How does a small protein take hold of a surface where exposed hydrophobic groups lie among charged side chains? It has to cover the former without stripping the latter of water and leaving them unpaired. That is the problem posed by this target, a bacterial Activator of Hsp90 ATPase homologue 1/2-like C-terminal domain-containing protein.

The target sequence, which may be one domain of the protein, is MIKKEYHIFAPQTKVWDTLTNPKTIEAWGAVPAKMTDKKDFKFSLWGGSIHGTNLEVIPEKKLVREWYSDDDPETATKVTFTLTHKEGCTTLKLTHSGASSRNFDSIDKGWDDYYLGEIKKLLEKSN

The starting minibinder, 89 residues long, is SSNEFKLSRSGFISAVRNLGRSALSRLRRRGEGEEAERDLERLVDILLGVARGEVSKEEAARALEEFVEKYPFLAQKVDAFAFVVERLQ

Structure prediction before any mutation:
Amino acid sequence: MIKKEYHIFAPQTKVWDTLTNPKTIEAWGAVPAKMTDKKDFKFSLWGGSIHGTNLEVIPEKKLVREWYSDDDPETATKVTFTLTHKEGCTTLKLTHSGASSRNFDSIDKGWDDYYLGEIKKLLEKSN
Amino acid sequence: SSNEFKLSRSGFISAVRNLGRSALSRLRRRGEGEEAERDLERLVDILLGVARGEVSKEEAARALEEFVEKYPFLAQKVDAFAFVVERLQ
Repeated sequence: MIKKEYHIFAPQTKVWDTLTNPKTIEAWGAVPAKMTDKKDFKFSLWGGSIHGTNLEVIPEKKLVREWYSDDDPETATKVTFTLTHKEGCTTLKLTHSGASSRNFDSIDKGWDDYYLGEIKKLLEKSN
Repeated sequence: SSNEFKLSRSGFISAVRNLGRSALSRLRRRGEGEEAERDLERLVDILLGVARGEVSKEEAARALEEFVEKYPFLAQKVDAFAFVVERLQ
């Protein structure tokens, strides 16, 4: 199981927006994106390189997704984002279960390099 | 008209590299061989050259058209690359 914890100096609503709003998703680099904040929506990131379904949505607090990647397109995996906020800092926690051992390191690094790290960079820019 | 948002240089580079990694996974799963992988590598290099000002968006579009003619099963990936090129500021 992959686990990540990011501390982002931004409001909880802004962090939620980077996970659910396709315009904001594309701004941090997961383009082309099809996404909503609705349960049962079939989403697509990077033109389908990542795709899946929103399984559970608790606005601004929790997002559970069925998750497929081109690295292992036949394996359904599960990604859970949770957000908490205190004193100007949002803590984003991620768990990703079901990834094969063969692809674990690639997926683990990809979260930092292409996804969560880019979100943090976008939101913490002063401009 | 359809380009309401523009990608930064770093966002463009990140997107092209991740799309390239995804396309390579597709090629390898289909067993296409070394020529296809070299063609993809060359395409990615051309697209990254747009960010460096070495390649025009028109040159990139032509490279994408040539690539999809050889590898029509990657049409969705080519469409994603084209979308990304269009959004570079």

At this site the target presents nonpolar surface at V31, P32, W46 and Y114, acids at E26, D70, D71, D113 and E118, and lysines such as K23 and K121. The binder faces them with helix 1, helix 4 and an N-terminal loop. Nothing here is measured; the structures and outcomes are all computed predictions. Each round makes one mutation in the working design, the best binder so far, and compares the two.

How does binding shift, if at all, when the starting binder takes the mutation S14D? The prediction shifts sharply downward. The binder's S14, on helix 1, only grazes the target's Y114 and E118, and with aspartate there the complex cannot be modelled reliably. Repulsion from E118 is a likely cause, so even a light contact can matter when the charge changes.

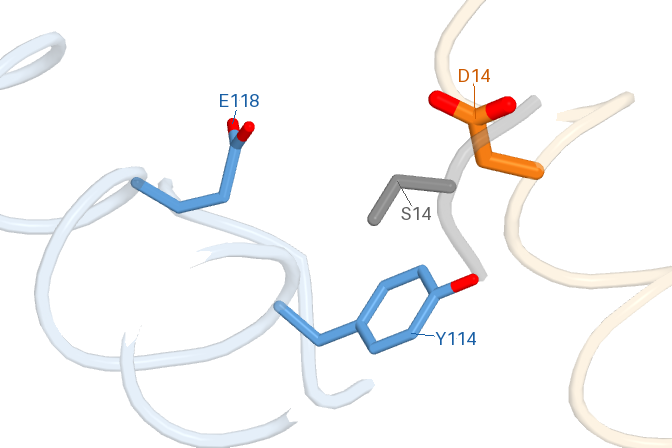
S14D is shown beside the target's Y114 and E118, with the old side chain gray, the new one orange and target residues blue. The close-ups each come from a single predicted structure, whose polar contacts are dashed; the text counts only contacts that most of the models share.

Is it true that R21V would impair recognition of the target? True, predicted recognition is badly impaired. From helix 1, the binder's R21 forms a salt bridge with the target's D71 and a hydrogen bond to its S106. Valine has neither the reach nor the polar groups for these, which probably explains why no convincing bound arrangement emerges.

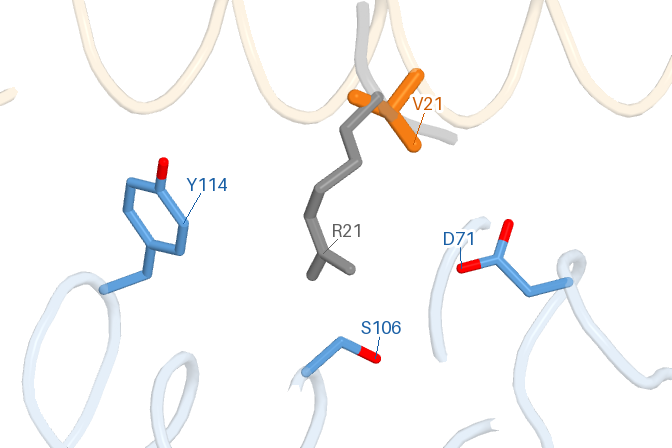
R21V is shown with the target's D71, S106 and Y114.

What is your best estimate: does S22D strengthen, weaken or preserve binding? It weakens it greatly, by the computed estimate. The binder's S22, on helix 1, rests against the target's D70 and hydrogen bonds to both D70 and S49. The variant has no dependable placement, plausibly because a hydroxyl that can donate a hydrogen bond to D70 gives way to a carboxylate that repels it.

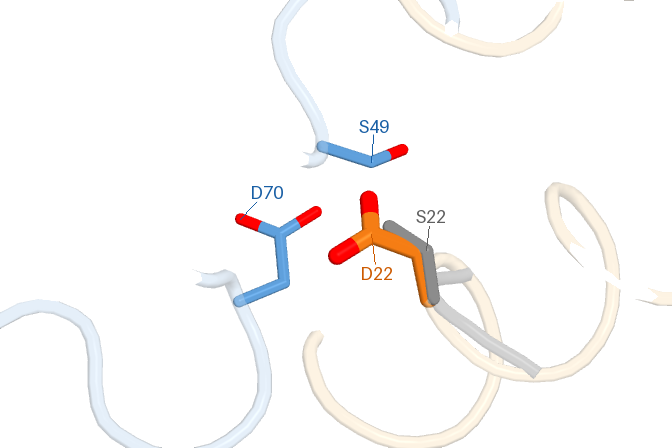
S22D is laid onto the earlier design's pose, beside the target's S49 and D70.

Could you tell whether S14P improves the binder's affinity? No, predicted affinity drops. Serine's light touch on the target's Y114 and E118 gives way to an uncertain complex. Proline adds no charge, but it lacks a backbone amide hydrogen and may distort helix 1.

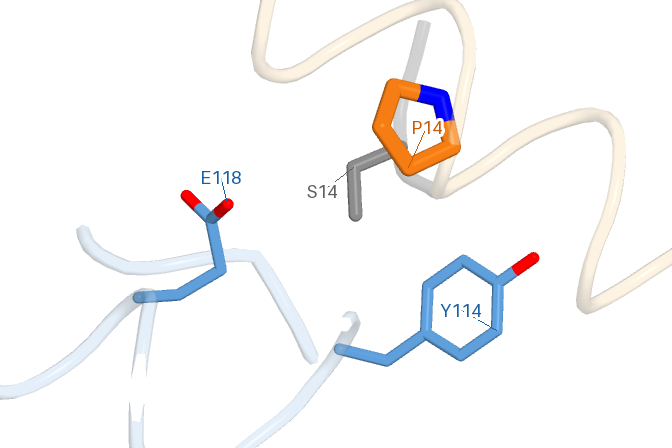
S14P is shown near the target's Y114 and E118.

True or false: F5V strengthens binding to the target? True, modelled binding improves, and F5V enters the working design. In the binder's N-terminal loop, phenylalanine and valine both lie against the target's K23, so the contacts do not explain the gain. The compact, branched side chain may simply fit more easily.

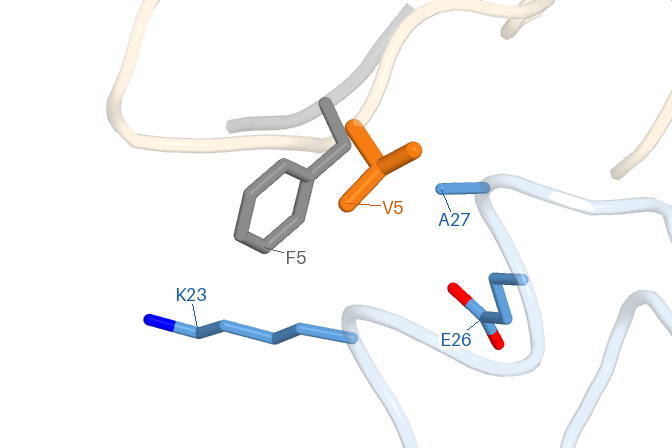
F5V is shown with the target's K23, E26 and A27.

Does L27M weaken or strengthen binding? Neither; the prediction is about level, and the working design keeps leucine. Position 27 belongs to the binder's helix 1, but neither side chain makes lasting contact with the target, which fits the quiet result of exchanging similar hydrophobic residues.

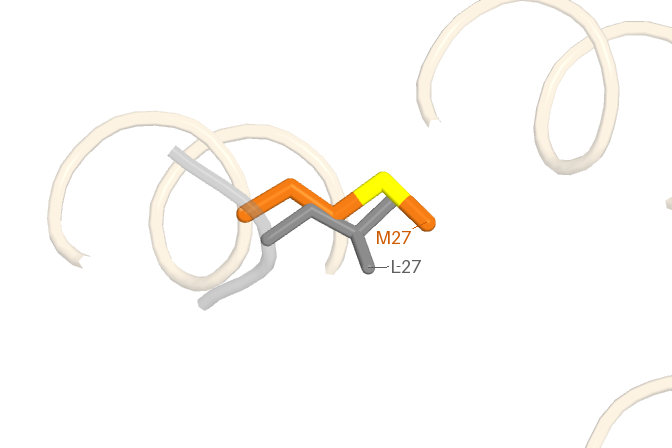
L27M is shown with no target residue close enough to draw.

Which way, if any, does binding shift with R26K? It shifts downward in the prediction. The binder's R26, on helix 1, leans on the target's D70, whereas lysine hardly reaches it. Since the positive charge is retained, arginine's extra length and broad guanidinium group seem to be what count.

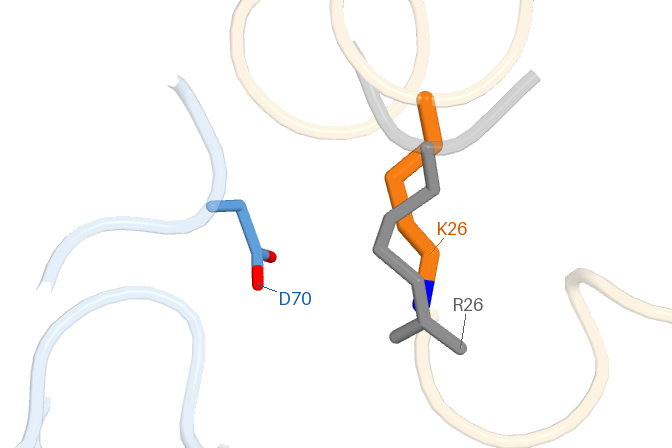
R26K is shown beside the target's D70.

Suppose someone claims that V5A would impair recognition. Is that true? Not true; predicted recognition stays about the same, and valine remains. The binder's loop residue V5 touches the target's K23, while alanine holds no persistent contact. That contact therefore appears to contribute little, and the earlier gain may owe more to removing phenylalanine than to adding valine.

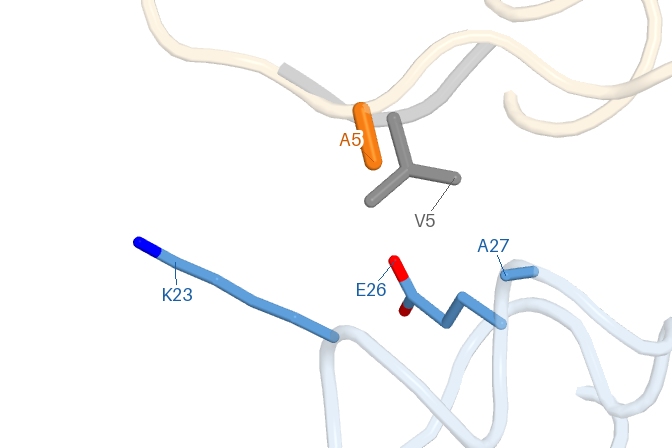
V5A is shown with the target's K23, E26 and A27.

Would you expect K77Y to strengthen, weaken or preserve binding? It weakens it, by this prediction. On helix 4, the binder's K77 hydrogen bonds to the target's S49 and forms a salt bridge with its D70. Tyrosine offers only a hydrogen bond to D70. The binder's R29 gains a hydrogen bond to the D70 backbone, but its S22 and R26 lose their hold on that residue, suggesting that the ring crowds helix 1 out of place.

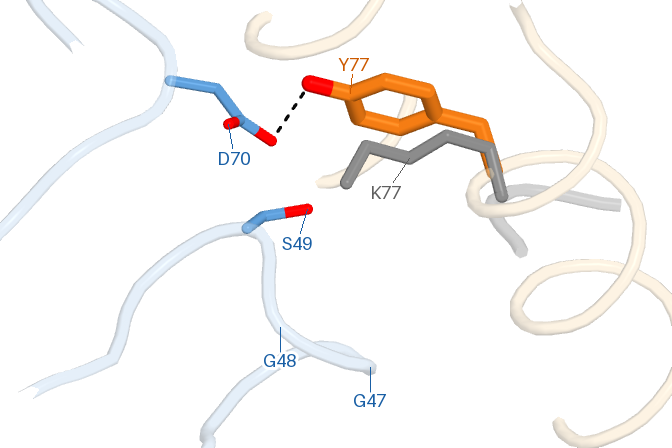
K77Y is shown with the target's G47, G48, S49 and D70.

Can you say whether A80F improves affinity for the target? No, computed affinity drops steeply. The binder's A80, on helix 4, sits against the target's P32, and phenylalanine extends the contact to G47. Meanwhile the binder's Q76 loses its hydrogen bond to the G47 backbone, and its R26 comes away from the target's D70. The ring may act as a wedge, adding local contact at the expense of the wider fit.

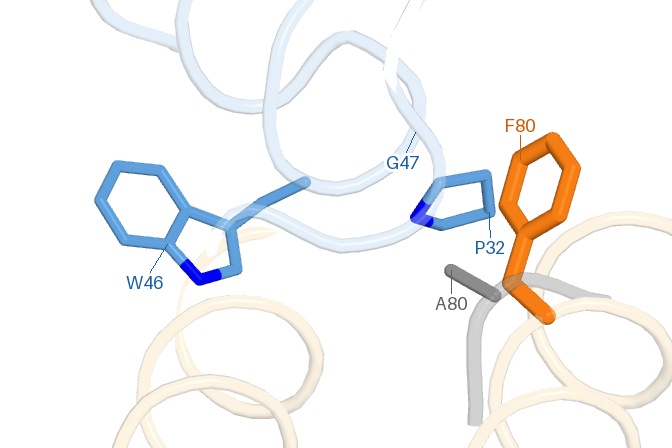
A80F is shown with the target's P32, W46 and G47.

Is it true or false that R87D strengthens binding? False; predicted binding gets much weaker. The binder's R87, on helix 4, just brushes the target's E26, and the aspartate variant cannot be placed with confidence. Turning a positive charge negative beside that glutamate probably replaces attraction with repulsion.

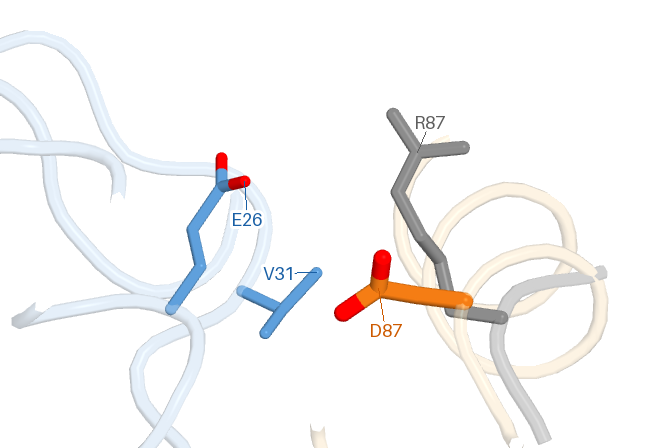
R87D is shown near the target's E26 and V31.

In the next round, does S10T weaken or strengthen binding? It weakens it, as modelled. The binder's S10, on helix 1, lightly touches the target's K121, and threonine skims both K121 and E118. Such faint contacts do not account for the loss, though a beta-branched residue generally sits less comfortably in a helix.

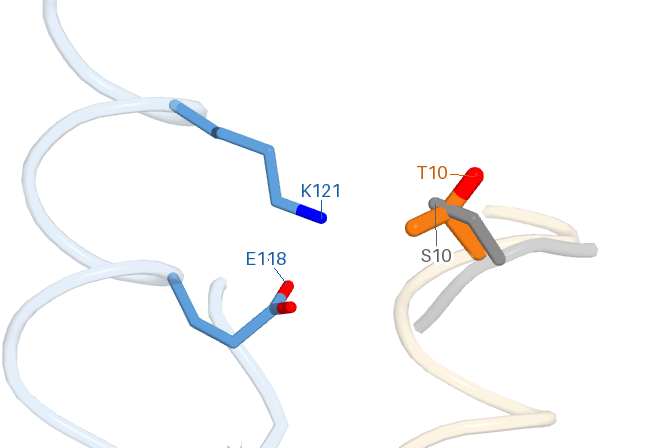
S10T is shown with the target's E118 and K121.

Does binding shift with A15I, and if so, how? The prediction shifts far downward. The binder's A15, on helix 1, is just within reach of the target's G29 and W46, and isoleucine leaves no trustworthy model of the complex. A nearby tryptophan might seem to invite a larger hydrophobic group, but there is probably too little room.

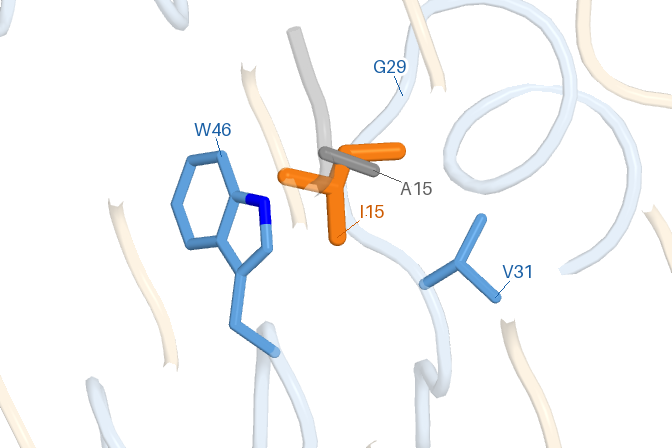
A15I is shown with the target's G29, V31 and W46.

Is it true that S14D would impair recognition when the working design carries V5? True, predicted recognition is severely impaired here too. The binder's S14 now lies at the fringe of the target's D113, Y114 and E118, and aspartate again leaves the binding mode unresolved. The repeat supports the inference that this acidic neighborhood resists another negative charge.

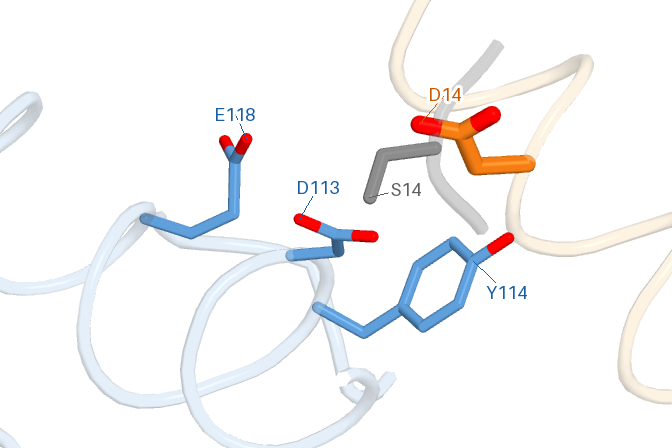
S14D is shown with the target's D113, Y114 and E118.

By your estimate, does F83Q strengthen, weaken or preserve binding? It strengthens it greatly, by the computed estimate, and F83Q joins the working design. On helix 4, the binder's F83 covers the target's V31 and P32, while glutamine keeps only P32. The binder's R87 now settles on V31, and its A80 leaves P32. These modest changes do not fully explain so large a gain. Perhaps a flexible, polar side chain suits a partly exposed spot and lets the helix seat better.

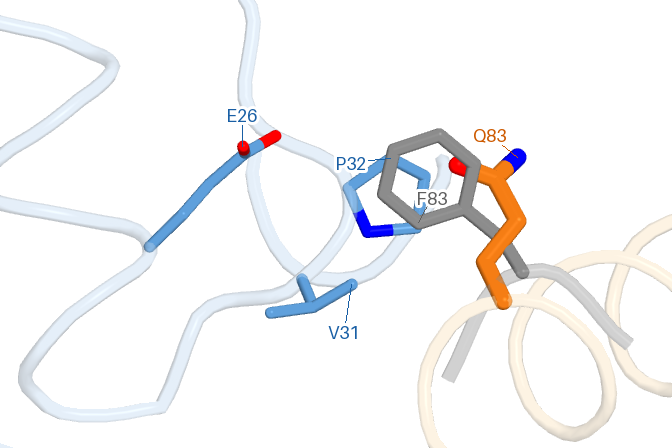
F83Q is shown with the target's E26, V31 and P32.

Would you say that S25K improves affinity? No, predicted affinity is about steady, so serine stays. The binder's S25, on helix 1, hydrogen bonds to the target's D71. Lysine lies along D71, forms a salt bridge with it and hydrogen bonds to the target's S106, while the binder's R26 gains a salt bridge with the target's D70. The cost of ordering and desolvating a lysine may cancel these additions.

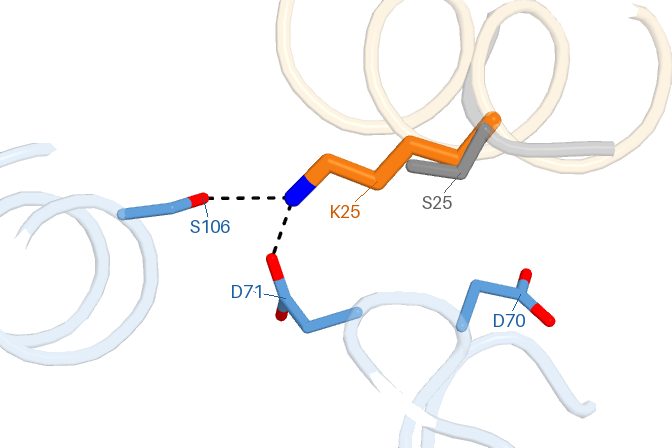
S25K is shown with the target's D70, D71 and S106.

True or false: K77L strengthens binding? True, modelled binding improves, and K77L is carried forward. The binder's K77 gives up its hydrogen bond to the target's S49 and its salt bridge with D70, and leucine merely skirts W46, S49 and D70. Elsewhere, the binder's R26 gains a salt bridge with D70 and its S10 a hydrogen bond to the target's K121, although its S25 loses the hydrogen bond to the target's D71. Leucine may let helix 1 take over the pairing with D70 without the crowding suspected for tyrosine.

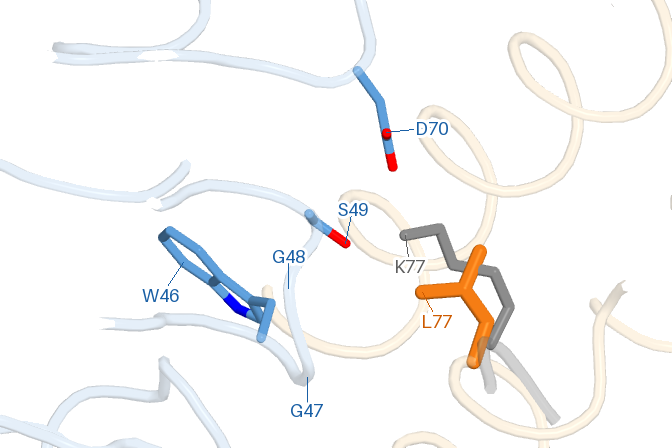
K77L is shown with the target's W46, G47, G48, S49 and D70.

The best design of the series combines F5V, F83Q and K77L. It ranks far above the start, and its interface is predicted with confidence.

Its sequence is SSNEVKLSRSGFISAVRNLGRSALSRLRRRGEGEEAERDLERLVDILLGVARGEVSKEEAARALEEFVEKYPFLAQLVDAFAQVVERLQ

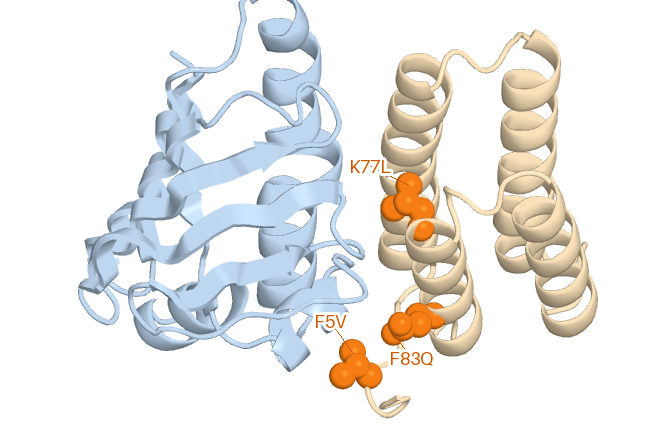
The whole final complex is shown with the target pale blue, the binder pale orange and the side chains that differ from the start as orange spheres.

What, then, does this target want from a binder? The predictions favor a helix 1 that meets the acidic loop with arginines and a small hydrogen bond donor. The binder's R21 pairs with the target's D71 and bonds to S106, while its R26 and R29 pair with D70 and its S22 bonds to S49 and D70. Nearby, the binder's R17, N18 and L19 cover the target's Y114 and W46, though no round tests them. Small residues are favored at binder positions 10, 14 and 15, where the serines face the target's E118 and K121 and the alanine lies near W46.

On helix 4, the predictions favor leucine at 77, alanine at 80 and glutamine at 83, the last against the target's P32. The binder's Q76 bonds to the backbone of the target's G47, and its V84 and R87 join L7 of the loop around the target's V31, with R87 also pairing with E26. At binder position 5, valine or alanine is preferred to phenylalanine.

The predictions argue against aspartate at binder positions 14, 22 and 87, all near target acids, and against aromatic rings at 77, 80 and 83. They also disfavor proline at 14, beta-branched residues at 10 and 15, and shorter replacements for R21 or R26. Extra contacts at one position are a poor guide on this surface, so judge each side chain by what happens across the whole interface.